# A helical minibinder for DNA polymerase III subunit chi

The site considered here, on the chi subunit of gammaproteobacterial DNA polymerase III, poses a mixed chemical problem. Aromatic rings and prolines lie among acidic side chains and loop backbone, so a binder must cover nonpolar surface without stranding the polar groups beside it. Nothing was assayed: the structures and all effects on binding are model predictions.

Target sequence: MPAEAQAAQARHWFYLVPGADDERRFHTAAKLAEKAWRQGHRICICCNDEAQAQRMDDVLWSFRPDAFIPHRILADNGMTCIEPVGIQWVDPSPADWQTVIVLGAWLPGSADQFERLALIANDDPTVLQQARKQYRQLEALGITPKVHDTRKTQSR

Starting binder, 64 residues: MSEEKKELFEELKKFVRSGEISAFDALRFVKFVKGKESEKYFKYDGTQDKEEVLRQIMEILKNQ

In silico complex, binder last:
């Protein structure tokens, strides 16, 4: 019964967005983080490294003129984060975060323990290969992410 | 949104990113600026000194 109820409310997503650069991937991450924040979640955006985190931070500040989602880059040492959105390049703890958005190269070690998790890939072959590996890692944990392919909505 | 408000919000984002104001306080200020009485207590025309703007923002937040 609990497994059926969870399947009816998808918790794991594989987003495919158009383009080979980070523009739409990061914009999608910002929109997902905002939606989850408005639903009362605390969100961790997982990046490769500080440079990717800085780019994601820029997007959170710029994706709408009046976007002021409280967020913080979590540089080191398990910094306390009072903001609802954290950006980091180390594995998040399920104790701290309900939603995880994966932009980086690896799947967090506790990936099956978050209430929600989203993978975001695009047409960049390296990004796509990494996201497909993460998808298979989730399948090995008994999780089948729901695929959301937005590349079908590209303008003609 | 007016061009002046867009410029104000860009400056506000810079203050948050520099650590001079918290993101939570910035949200409180955005809500204030969107309110009907904000122009009575605060006006921004893009010519003000940044330190004066920050001082005015902090004064408004203190009185809220």

At the outset, the binder's first helix brings Phe9, Leu12, Lys13 and Val16 against the target's Trp61 and Phe68, while its Arg17 pairs with target Asp57 and Asp58. The second helix covers the target loop from Asp66 to Pro70 and reaches Trp37 and Ile82 to Pro84. Each trial makes swaps in the working design, the best binder so far, and is compared with it.

## The loop from Asp66 to Pro70 and its flanks

The first trial, A23S with K34F, is predicted to be damaging. Binder Ala23 rests on target Pro70, and binder Lys34 forms a salt bridge with target Asp66, which phenylalanine cannot replace. The variant has no reliable placement, so its new contacts are unknown.

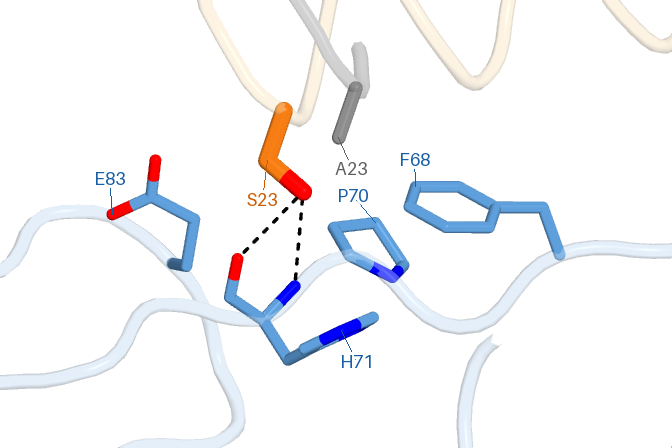
A23S near target Phe68, Pro70 and His71, with the old side chain gray, the new one orange and target residues blue. Throughout, dashed lines are the polar contacts of just the one model drawn; the text counts only contacts that most of the models share.

Pairing A23S with L27F gives a poorer predicted binder, again without a dependable pose. Binder Leu27 sits among target Trp37, Phe68 and Pro70, where a rigid ring may be awkward, although the two swaps cannot be separated.

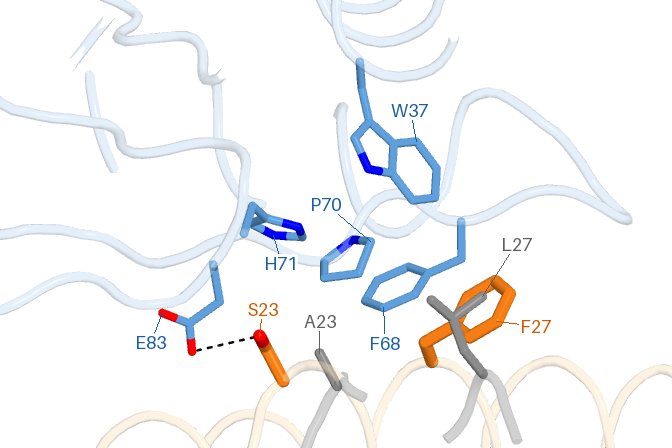
A23S and L27F beside target Trp37, Phe68 and Pro70.

With K13R, A23S and A26V, the design is expected to be a much stronger binder. Binder Lys13 donated hydrogen bonds to the backbone of target Trp61, Arg64 and Pro65; arginine instead bridges to Asp57 and Asp58 while lying against Trp61, and binder Arg17 gives up Asp58. On the second helix, Ser23 keeps target Pro70 and adds a hydrogen bond to the His71 backbone, and Val26 reaches both Trp61 and Phe68, where alanine met only Phe68. Any of these changes could contribute, and all three swaps enter the working design.

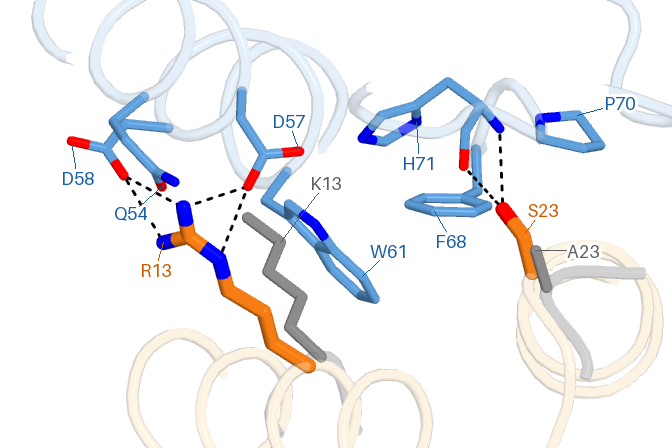
K13R and A23S with target Asp57, Asp58, Trp61 and His71, the old binder laid onto the new pose.

## The surfaces around Trp61 and Trp37

The next trial, F9N with L27I, is predicted to be severely damaging. Binder Phe9 now touches target Trp61, and asparagine offers little nonpolar surface in its place. Isoleucine branches closer to the backbone than leucine, which may alter the fit against target Trp37, Phe68 and Pro70. No trustworthy pose emerges to test either idea.

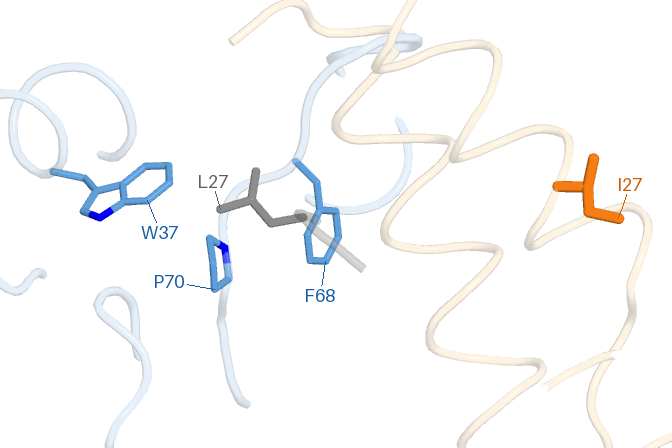
L27I near target Trp37, Phe68 and Pro70, the variant laid onto the earlier pose.

F24I and L27K yield a weaker predicted binder. Binder Phe24 spans target Pro70, Ile82, Glu83 and Pro84, whereas isoleucine retains only Ile82 and Glu83. Binder Lys27 keeps leucine's partners. Reduced coverage at position 24 is a plausible cause, though contacts elsewhere change too, including the loss of a hydrogen bond from binder Arg17 to target Gln54.

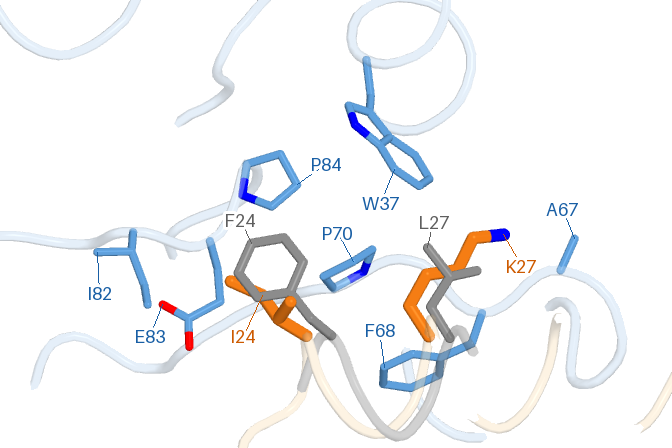
F24I and L27K among target Trp37, Pro70, Ile82 and Pro84.

The variant carrying L12T and K34R is expected to be a far weaker binder, and cannot be placed with confidence. Threonine is shorter and less helix-friendly than binder Leu12, which leans on target Trp61. Arginine conserves the charge of binder Lys34 beside target Asp66, so position 12 is the likelier suspect.

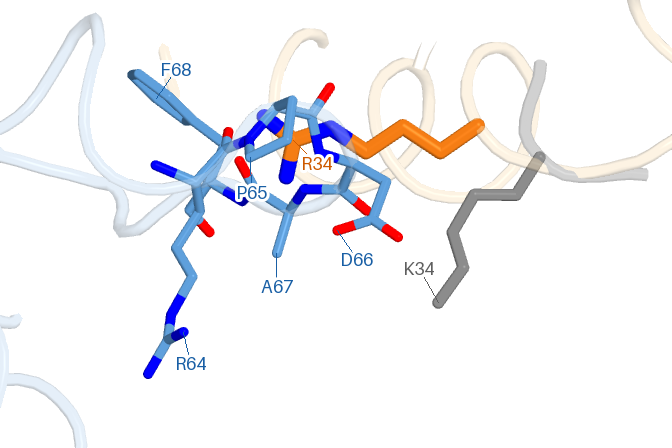
K34R near target Pro65 and Asp66, the variant laid onto the earlier pose.

Combining R13Y with F24K is predicted to be highly damaging. Tyrosine cannot reproduce the salt bridges to target Asp57 and Asp58, and lysine removes the ring lying over target Pro70 and Pro84. Either loss might explain why no convincing complex forms.

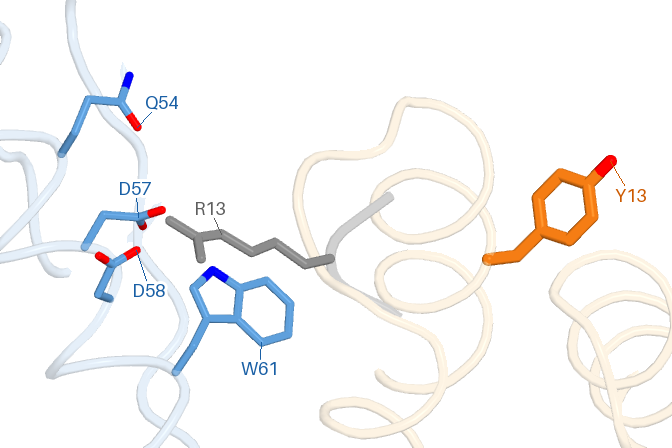
R13Y near target Asp57, Asp58 and Trp61, the variant laid onto the earlier pose.

L12M, R13S and V16M together make a much poorer predicted binder, with an uncertain pose. All three original side chains touch target Trp61. The methionines remain nonpolar, but serine has neither the reach nor the charge that arginine brings to the target's aspartates.

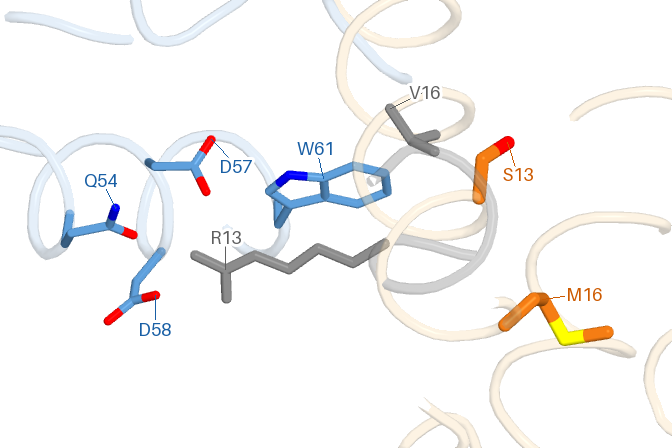
R13S and V16M near target Asp57, Asp58 and Trp61, the variant laid onto the earlier pose.

For F9E with L12Y, the prediction is strongly damaging. Both positions bordered target Trp61; the swaps put a carboxylate near an already acidic surface and a bulky ring in place of leucine. Repulsion and crowding are possible, but the docking is too doubtful to tell.

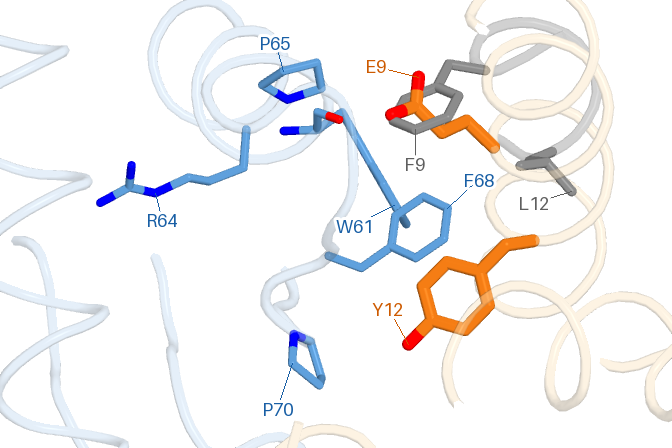
F9E and L12Y near target Trp61, Arg64 and Phe68.

## The patch around Trp37, Pro70 and Ile82

The trial of F24W with L27E is predicted to be advantageous. Binder Trp24 keeps target Pro70, Ile82 and Pro84, trades Glu83 for Trp37, and hydrogen bonds to the Ile82 backbone, which phenylalanine's ring cannot do. Binder Glu27 retains leucine's neighbours, presumably through its methylene groups, and binder Val30 regains target Phe68. The indole offers the more visible explanation, but its effect is not isolated. Both swaps are carried forward.

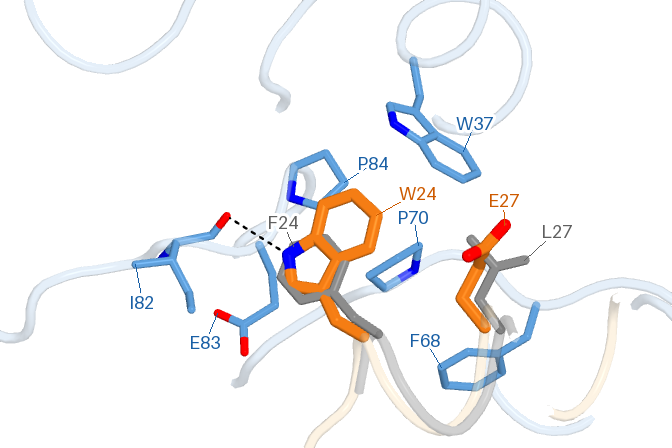
F24W and L27E among target Trp37, Pro70, Ile82 and Pro84.

R13K, S23A and V26A, which restore the starting residues, give a far poorer predicted binder. The pose shifts, and binder Lys13 returns to the target backbone at Trp61, Arg64 and Pro65, leaving the aspartates. Binder Ala23 loses the hydrogen bond to target His71, Ala26 loses target Trp61, and Lys5 loses its salt bridge to target Asp66. The trio therefore appears to matter as a group even with Trp24 present.

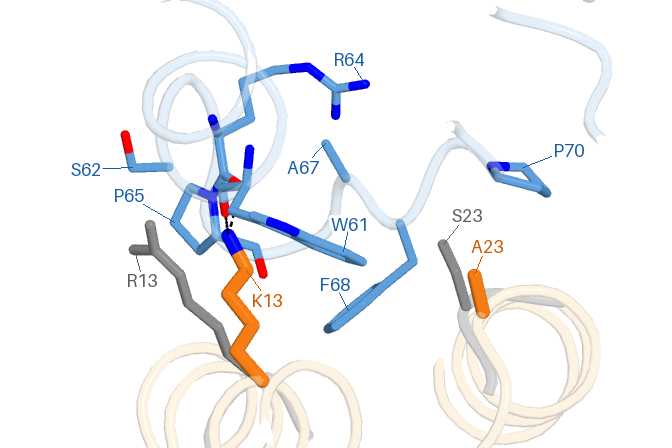
R13K and S23A with target Trp61, Arg64, Pro65 and Pro70, the old binder laid onto the new pose.

After E27Y and V30I, the design is expected to be a weaker binder. Tyrosine gains no new partner over glutamate. Binder Ile30 touches only target Phe68, where valine also met Asp66 and Ala67, and binder Lys5 parts from Pro65 and Asp66. The added bulk may disturb how the binder sits on this loop.

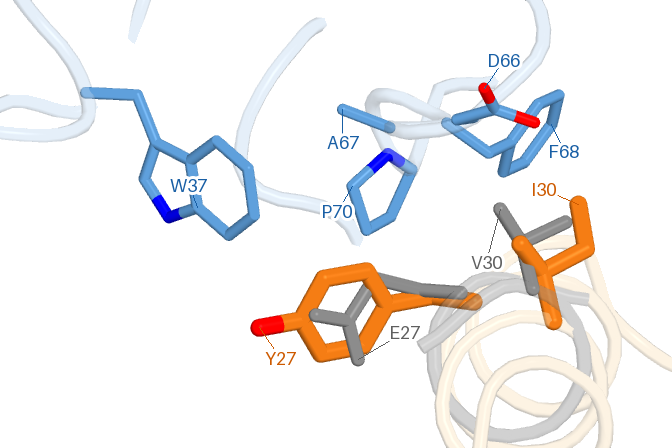
E27Y and V30I beside target Trp37, Asp66, Ala67 and Phe68.

K5T, R13Y and E27S are predicted to be very damaging, and leave the pose unresolved. They remove the binder's positive charges facing target Asp66, Asp57 and Asp58, and shorten the side chain lying against Trp37, Phe68 and Pro70.

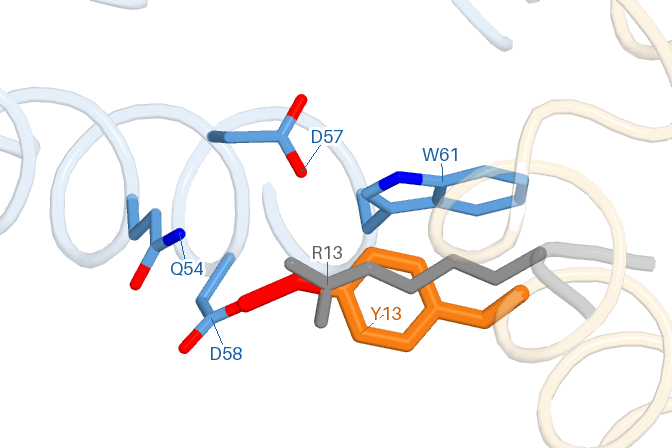
R13Y near target Asp57, Asp58 and Trp61.

A much weaker predicted binder results from S23I, V26A and E27F. Isoleucine lacks the hydroxyl that bonds to target His71, alanine has less reach toward Trp61, and phenylalanine adds bulk beside Trp37. With no credible pose, their shares remain unknown.

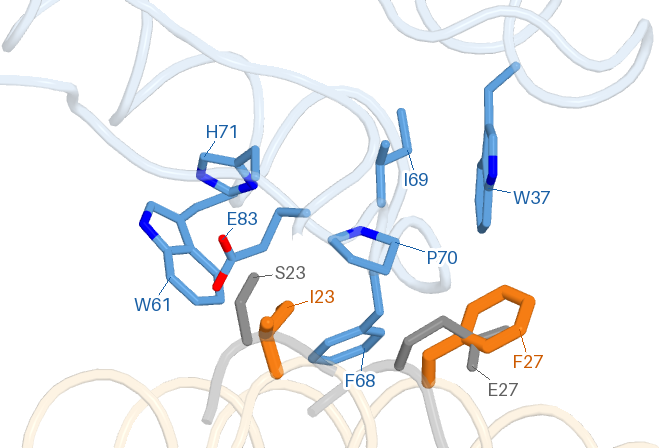
S23I and E27F near target Trp37, Pro70 and His71.

## The first helix and the His71 edge

The trial of K5R, F9Y and V16F is predicted to be severely damaging. The binder docks differently: Arg5 holds no lasting contact where lysine paired with target Asp66. Binder Tyr9 meets target Asp66 and Phe68, whereas Phe9 only grazed Trp61 and the nearby loop, and binder Phe16 spreads from Trp61 onto Phe68 and Pro70. These new aromatic contacts may come at the expense of the earlier arrangement.

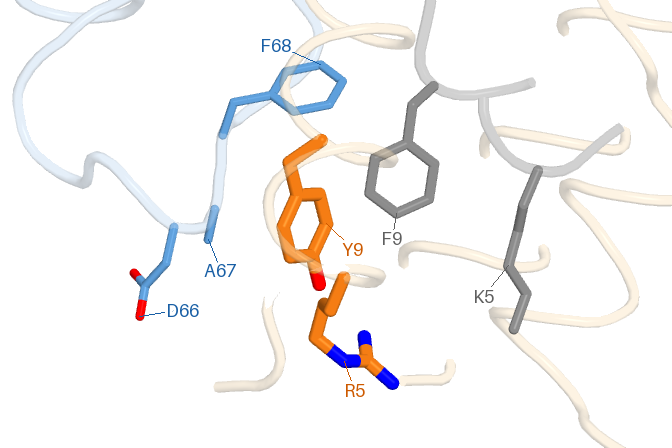
F9Y and K5R near target Asp66, Ala67 and Phe68, the old binder laid onto the new pose.

R13Y, R17K and V30I produce a far poorer predicted binder that finds no secure placement. Binder Arg17 has no persistent target contact by this stage, so the likelier causes are the loss of Arg13's salt bridges and the larger side chain against target Asp66 to Phe68.

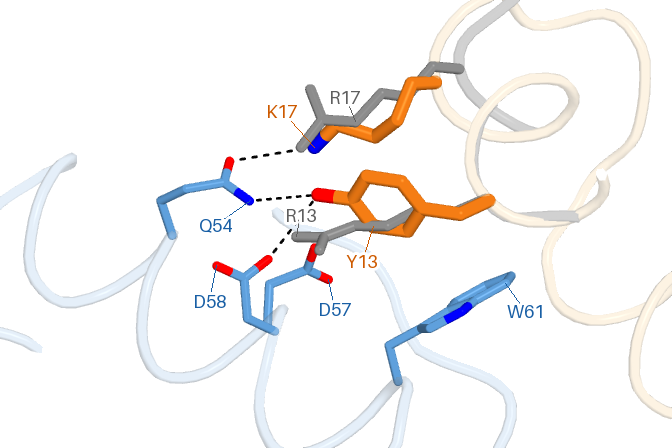
R13Y and R17K near target Gln54, Asp57, Asp58 and Trp61.

With F9W and S23K, the design is expected to be a much weaker binder, and its pose is unreliable. Binder Phe9 only brushes the target, so its contacts explain little. Lysine replaces the compact serine fitted against target Pro70, Glu83 and the His71 backbone, and may be too long there.

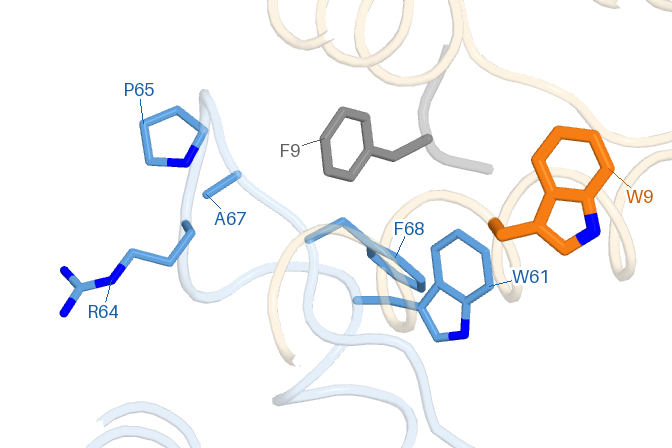
F9W near target Trp61, Arg64 and Pro65, the variant laid onto the earlier pose.

## What the target wants

The best design carries K13R, A23S, F24W, A26V and L27E. It is expected to be a much stronger binder than the start, and its interface is modelled with confidence.

Final sequence: MSEEKKELFEELRKFVRSGEISSWDVERFVKFVKGKESEKYFKYDGTQDKEEVLRQIMEILKNQ

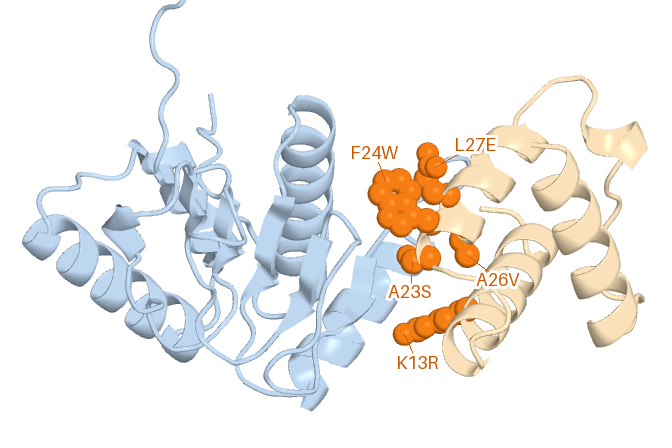
The whole final complex, with the target pale blue, the binder pale orange and side chains that differ from the start as orange spheres.

Because swaps were always made in groups, preferences at single positions are inferences. On the binder's first helix, the predictions favor arginine at 13, pairing with target Asp57 and Asp58, and lysine at 5, facing Asp66. Modest aliphatic side chains, Leu12 and Val16, cover target Trp61.

On the second helix, they favor a small hydrogen-bonding residue at 23 for the target's His71 backbone, and tryptophan at 24 to span Trp37, Pro70 and Pro84 while bonding to the Ile82 backbone. Valines at 26 and 30 flank target Phe68. Position 27 accommodates leucine or glutamate, with no evidence that the charge itself helps.

The predictions discourage rings at binder positions 12, 16 and 27, long or branched side chains at 23, and extra bulk at 30. Every variant that replaced Arg13 is a much poorer predicted binder, as is every one that replaced Phe9, despite that residue's light contact with the target in the final design.